# Nanobody mutations against methylated-DNA--protein-cysteine methyltransferase

The target is methylated-DNA--protein-cysteine methyltransferase: MRTEYIDAVLRIAALIPSGRVLAYGDVAEMINNGGPRPIGSVMSHYGDQVPWWRVLRASGRPPEGHDERALAQYRLEQTPLRGKTSGEDSSWRVDIVQARWQPDEQSWLEIDRIADSLEPAVRVLSEPDDLMGS

The starting nanobody, numbered sequentially along its chain: QVQLVEYGGGSVQAGGYLRLSCVASGSLSSFNTMGWYRQAPGKERELVASIYRIVFASYADSVKGRFTISRDNAKNTVYLQMNSLKPEDTAVYYCAAISRINPTEIYWGQGTQVTVSS

Modelled complex:
Amino acid sequence: MRTEYIDAVLRIAALIPSGRVLAYGDVAEMINNGGPRPIGSVMSHYGDQVPWWRVLRASGRPPEGHDERALAQYRLEQTPLRGKTSGEDSSWRVDIVQARWQPDEQSWLEIDRIADSLEPAVRVLSEPDDLMGS
Amino acid sequence: QVQLVEYGGGSVQAGGYLRLSCVASGSLSSFNTMGWYRQAPGKERELVASIYRIVFASYADSVKGRFTISRDNAKNTVYLQMNSLKPEDTAVYYCAAISRINPTEIYWGQGTQVTVSS
């Protein structure tokens, strides 16, 4: 996996404010490079360098294998949760509808800067063959 | 056993500044996450600022641009620099932390009073 891609994923994860989250697919859309699976791989191998609990599964569940560590972080940051966090039926998840980060204009400028730092080799616009081949 | 102690609280005029310190003692040598909370009379405790490791700080909207969280790993201390203080900032301020050693538990300080008079 390319160092630039790893760095971009970690830099986007690092922008997420306390109490907010993104799903793996949200990050993938922001960098416009691949799907959510490579994002999960980066977070699994390198995530400890950044506030890793703020990037999670689309279901609102934390990264696999880290439920209680993530719960402590969500409680400290007052991240919106859904379900029971204690007792016999502990079935909590992040309330992703409420918790999903909505970047402001300055944050979007930084996100775009990060995404643009990746190689744009696959971007194709207005090719003559495209106009003819349809 | 981790103990957190807050320092630097007090009374100040509106527009003034204060710097809070949270010093960790005991066996803990590092924290992954530190936070500052406040609780005004009759209100819920709210997160004011948090920092993960050294550089990943975040702030409540009500304090953005006025408050700065930072940490000094050599002194095992986290700071809250509070500038342009308003009467609305009057509260008991609490330090909280998640250690690298016991990352499923939140450790709390006892709090320090901040009073901002108009």

All structures and binding effects here come from computed models of the complex, not from measurements.

## I98V + P103Y

In the binder's CDR3, Ile98 rests against the target's helical Ala72, Gln73 and Leu76, and Pro103 against its Arg69. My read on I98V + P103Y is a large predicted loss in affinity. The variant has no reliable docked position and is dropped. Valine may be too short to cover the helix, though neither mutation is isolated.

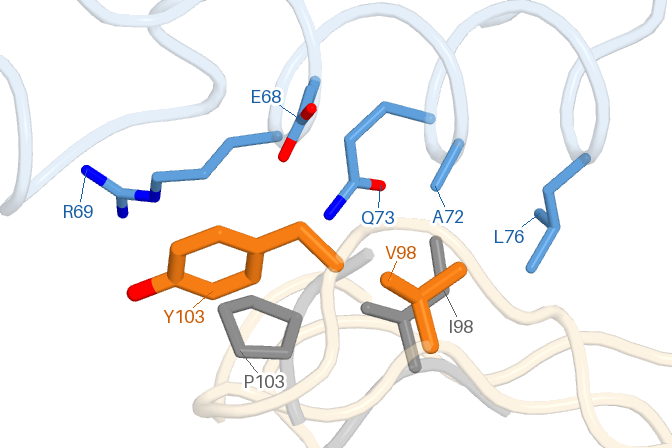
I98V + P103Y near target Arg69, Ala72, Gln73 and Leu76, with old side chains gray, new ones orange and target residues blue. In every panel, a dashed line is a polar contact in that particular model; a bond that most other predictions lack is treated as absent in the text.

## R53G + S58D

In CDR2, Arg53 makes a salt bridge and backbone hydrogen bond with target Asp48 and touches Gln49. Ser58 lies against target Pro17 and Ser18, hydrogen-bonding to the latter's backbone. R53G + S58D is expected to leave binding about as it is, and the parent sequence stays. Gly53 loses steady contact, while Asp58 keeps serine's contacts and adds a salt bridge to target Arg54. The effects may cancel, or both may be small.

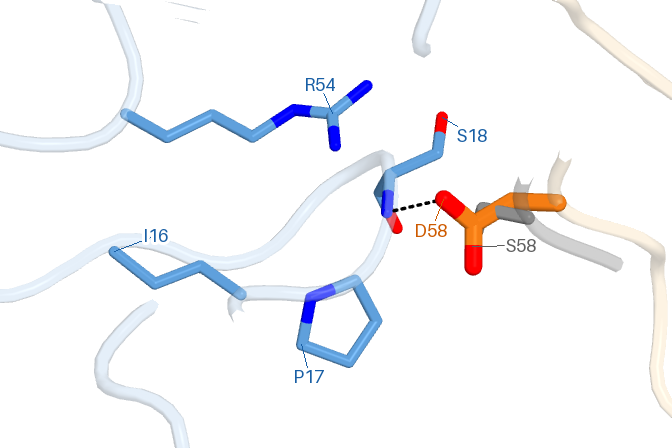
S58D beside target Pro17, Ser18 and Arg54.

## S50Y + F56L

Ser50 in CDR2 hydrogen-bonds to target Ser18, and Phe56 covers target Ala14, Val50 and Pro51. S50Y + F56L leaves the nanobody a much weaker predicted binder and is discarded. With no dependable placement to inspect, I suspect tyrosine crowds a small polar site, leucine covers less of the nonpolar patch, or both.

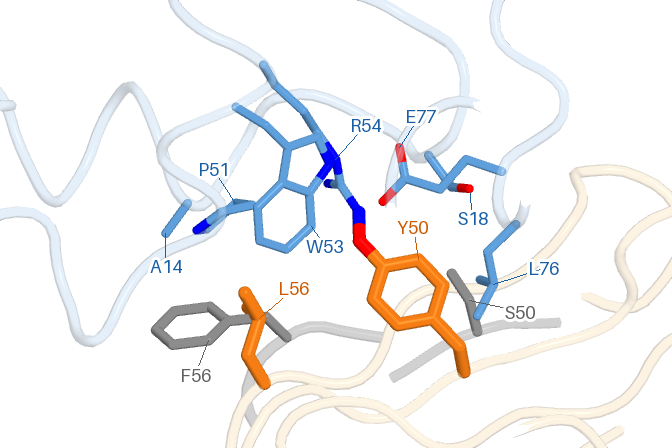
S50Y + F56L with target Ala14, Ser18, Pro51 and Trp53.

## I106L

Ile106 in CDR3 leans on target Arg75 and Leu76. I106L barely alters the modelled affinity, so isoleucine stays. Leucine reaches the same two residues, suggesting that either branching pattern suits this surface.

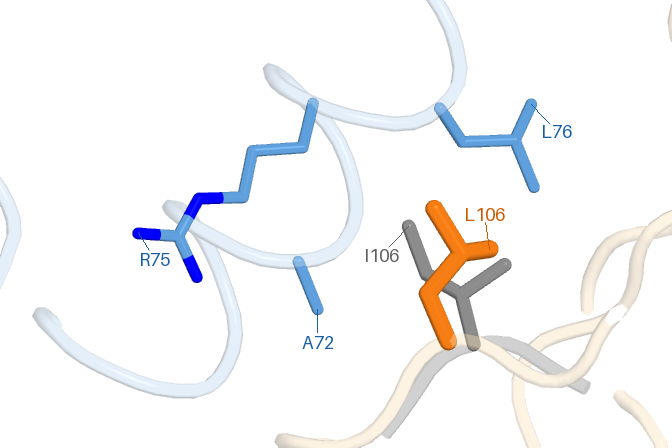
I106L next to target Arg75 and Leu76.

## T104V + I106S

Thr104 in CDR3 touches target Glu68 and Arg69, while Ile106 meets Arg75 and Leu76. On T104V + I106S, predicted binding suffers badly, and neither is kept. The model cannot place this variant with confidence. Losing a hydroxyl beside charged residues could hurt, as could removing hydrophobic bulk from target Leu76.

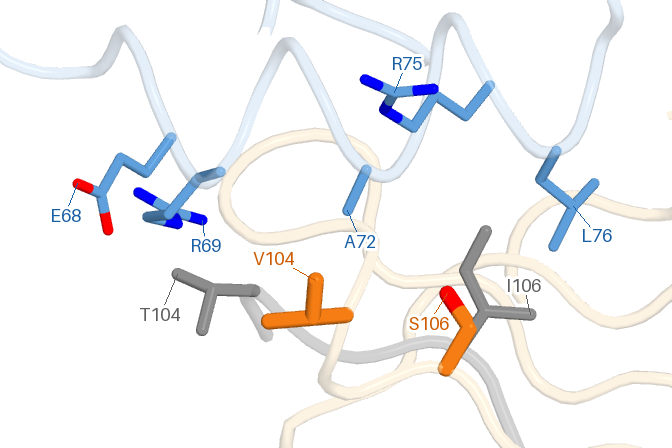
T104V + I106S laid onto the parent's pose, near target Glu68, Arg69, Arg75 and Leu76.

## A97L

Ala97 in CDR3 only grazes target Leu76. Compared with the parent sequence, A97L produces roughly equivalent predicted binding and is not adopted. Leucine's contact is just as marginal, so the added bulk probably misses the interface.

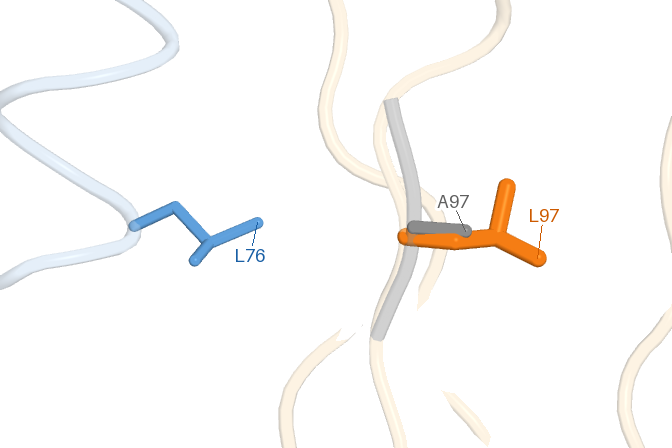
A97L near target Leu76.

## S58V

Ser58 sits against the target's Pro17–Ser18 loop, bonded to its backbone. I read S58V as a probable large loss in affinity, so serine stays. No convincing complex emerges. Serine and aspartate both offer a side-chain oxygen here, whereas valine brings a branched, nonpolar group that likely fits poorly.

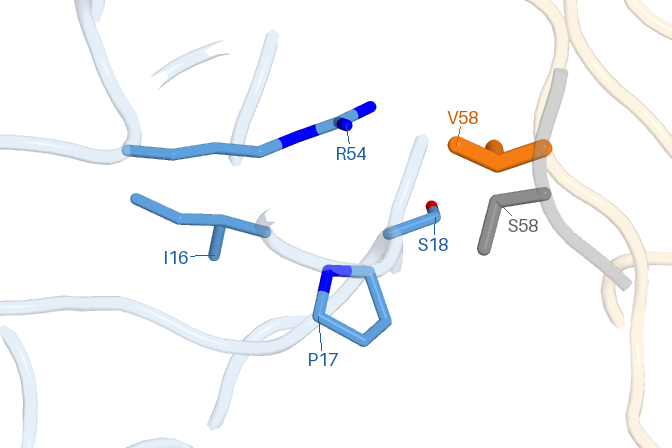
S58V beside target Pro17, Ser18 and Arg54.

## R53T + P103Y

Binder Arg53 engages target Asp48 and Gln49, and Pro103 touches target Arg69. R53T + P103Y is expected to make little difference to binding, and the parent sequence stands. Thr53 makes no lasting contact, while Tyr103 still meets Arg69. The arginine's salt bridge again looks dispensable, and tolerance of tyrosine here points toward I98V as the earlier problem.

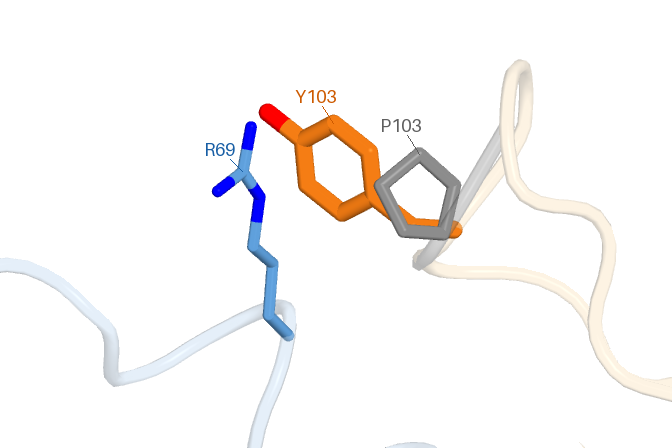
P103Y against target Arg69.

## T33W

Thr33 in CDR1 hydrogen-bonds to target Gln73 and touches Leu76. T33W leaves a far weaker binder in the prediction and is set aside. Its docking is too uncertain to assign contacts, but an indole is probably too large for threonine's place against the helix.

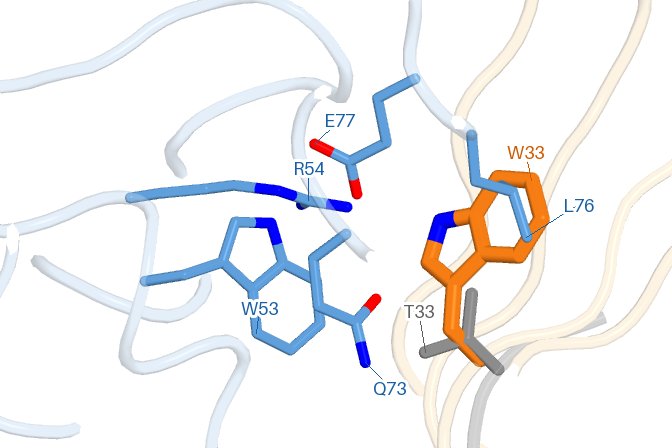
T33W laid onto the parent's pose, among target Trp53, Gln73, Leu76 and Glu77.

## Y52F + F56Y

Tyr52 in CDR2 lies against target Val50, Pro51 and Trp53 and hydrogen-bonds to the Asp48 backbone. Phe56 covers target Ala14, Val50 and Pro51. Y52F + F56Y increases the computed affinity and becomes the parent sequence.

Both rings keep their packing partners, but Phe52 has no hydroxyl to bond with. Binder Arg53 also trades its bonds to target Asp48 for a hydrogen bond to Gln49. These contacts do not explain the gain, and neither mutation can take the credit alone.

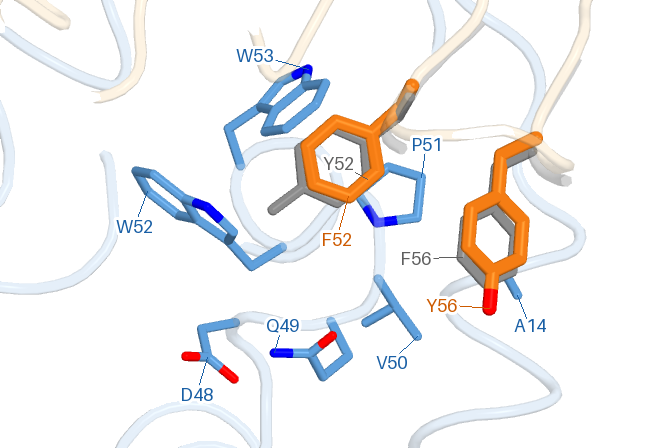
Y52F + F56Y around target Ala14, Asp48, Val50, Pro51 and Trp53.

## T33Y

Thr33 still bonds to target Gln73 and touches Leu76. With T33Y, modelled binding suffers, so threonine is retained.

Tyr33 contacts target Trp53, Gln73, Leu76 and Glu77, and hydrogen-bonds to Glu77 in place of Gln73. Binder Ala96 and Trp108 reach target Leu76, and Arg53 regains the Asp48 backbone. However, binder Tyr37 loses its packing with target Gln78, and Ile106 with Arg75. The ring seems to shift the interface, so new contacts need not mean a better fit.

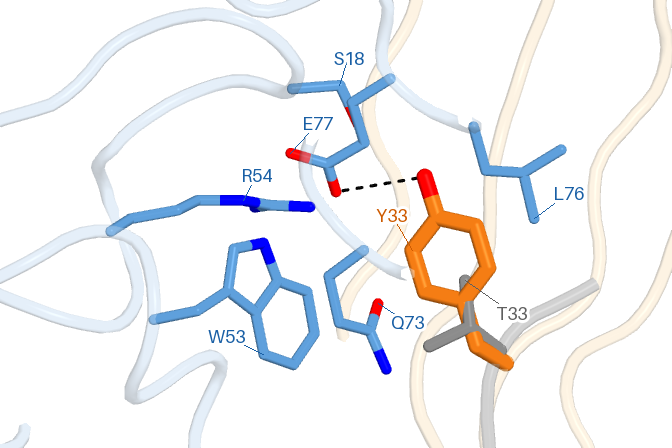
T33Y among target Trp53, Gln73, Leu76 and Glu77.

## F52L + P103N

Phe52 nestles against target Val50, Pro51 and Trp53, and Pro103 against target Arg69. Relative to the parent sequence, F52L + P103N produces much looser predicted binding and is dropped. Both new residues keep the same partners, so the contacts offer no explanation. My guess is that leucine cannot match a flat ring against proline and tryptophan, though asparagine may contribute.

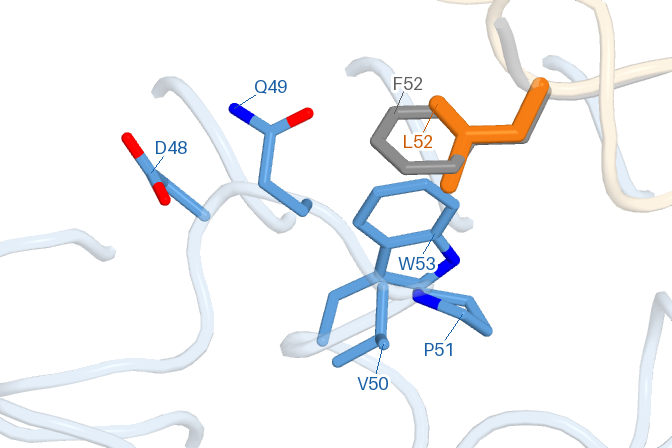
F52L facing target Val50, Pro51 and Trp53.

## Y56E

Tyr56 covers target Ala14, Val50 and Pro51. My read on Y56E is a probable loss in affinity, and tyrosine stays. Glu56 has no persistent contact with the target, although binder Arg53 recovers its bond to the Asp48 backbone. A carboxylate presumably prefers water to this nonpolar patch.

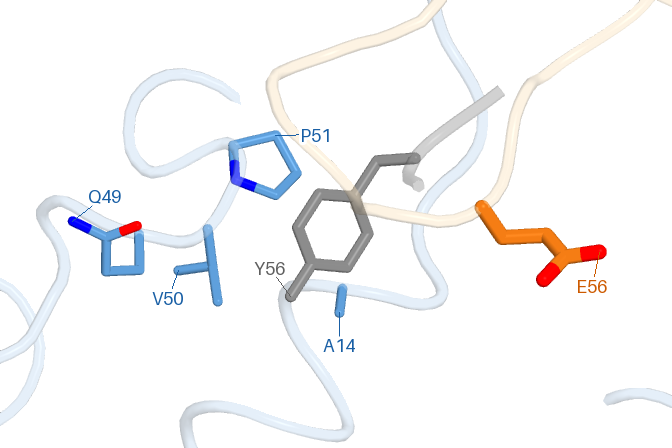
Y56E near target Ala14, Val50 and Pro51.

## R53N

Binder Arg53 now touches and hydrogen-bonds to target Gln49. R53N is expected to improve binding and is carried forward. Asn53 bonds to the Gln49 backbone instead. A short amide may reach this loop with less flexibility to surrender than arginine, while making a contact that glycine and threonine did not sustain.

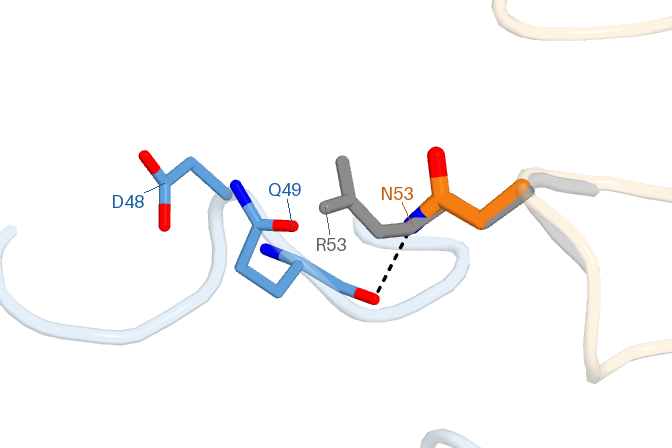
R53N beside target Asp48 and Gln49.

## S58I + P103M

Ser58 touches target Ser18 and bonds to its backbone, while Pro103 meets target Arg69. S58I + P103M leaves a much weaker predicted binder, and neither is kept. The model finds no trustworthy binding mode. Isoleucine is the likelier cause, since the similarly branched, nonpolar valine was enough to do this alone.

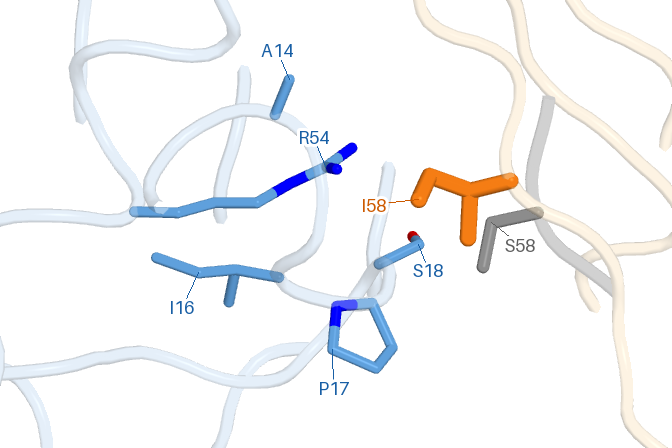
S58I near target Pro17, Ser18 and Arg54.

## I54S + P103D

The binder's Ile54, in CDR2, has no consistent target contact, and Pro103 rests on target Arg69. I54S + P103D increases the predicted affinity, and both join the parent sequence.

Ser54 also stays clear of the target. Asp103 keeps the contact with Arg69 and adds a salt bridge, while binder Asn53 gains another hydrogen bond to target Gln49. Charge pairing is the obvious candidate, but Ser54 could help by adjusting CDR2.

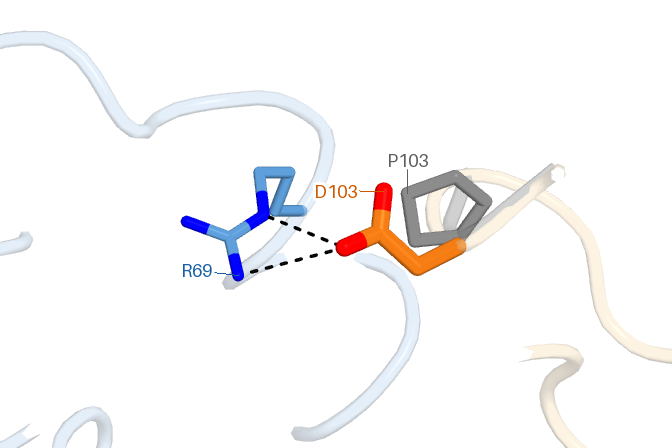
P103D against target Arg69.

## D103W

Asp103 touches target Arg69 and forms a salt bridge with it. With D103W, computed binding suffers, so aspartate remains. Tryptophan still lies against Arg69, but the salt bridge goes, as does binder Thr104's contact with that arginine. This supports charge mattering more than bulk here.

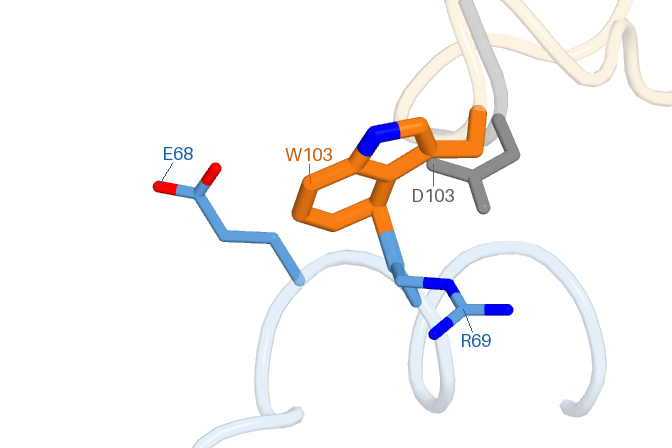
D103W beside target Glu68 and Arg69.

## Y52F + R53N + I54S + F56Y + P103D

The best design carries these mutations together. It is confidently modelled and predicted to bind far better than the starting nanobody.

Its sequence is: QVQLVEYGGGSVQAGGYLRLSCVASGSLSSFNTMGWYRQAPGKERELVASIFNSVYASYADSVKGRFTISRDNAKNTVYLQMNSLKPEDTAVYYCAAISRINDTEIYWGQGTQVTVSS

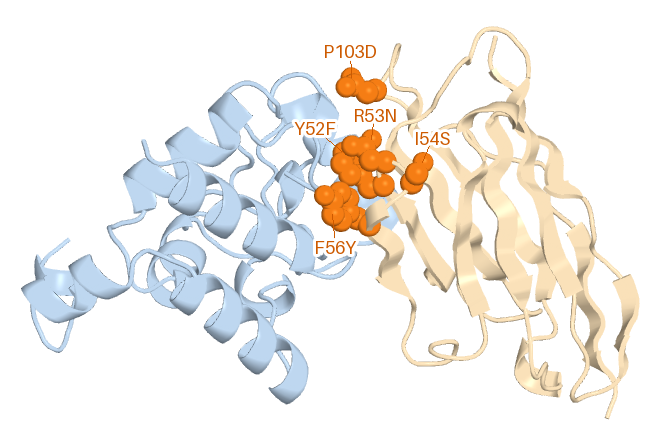
The final complex, with the target pale blue, the binder pale orange and side chains that differ from the start as orange spheres.

## What the predictions favor for this target

The predictions favor aromatic rings at binder positions 52 and 56, covering the target's Ala14, Val50, Pro51 and Trp53. Around them, short polar residues do well: Asn53 at target Gln49, and Ser50 and Ser58 at target Ser18, with aspartate apparently tolerated at 58.

Along the target helix, they favor a small hydrogen-bonding Thr33 at Gln73, hydrophobic Ile98 and isoleucine or leucine at 106 around Leu76, and Asp103 opposite Arg69, with Thr104 alongside. The binder's framework residues Tyr37, Arg45 and Leu47 hold target Leu76, Glu77 and Gln78, though they were never varied.

The clearest things to avoid are large rings at binder position 33, branched nonpolar residues at 58, glutamate at 56 and trading Asp103 for tryptophan. Shrinking 98 or 106, enlarging 50, or putting leucine at 52 or 56 also looks risky, but that evidence comes only from paired mutations.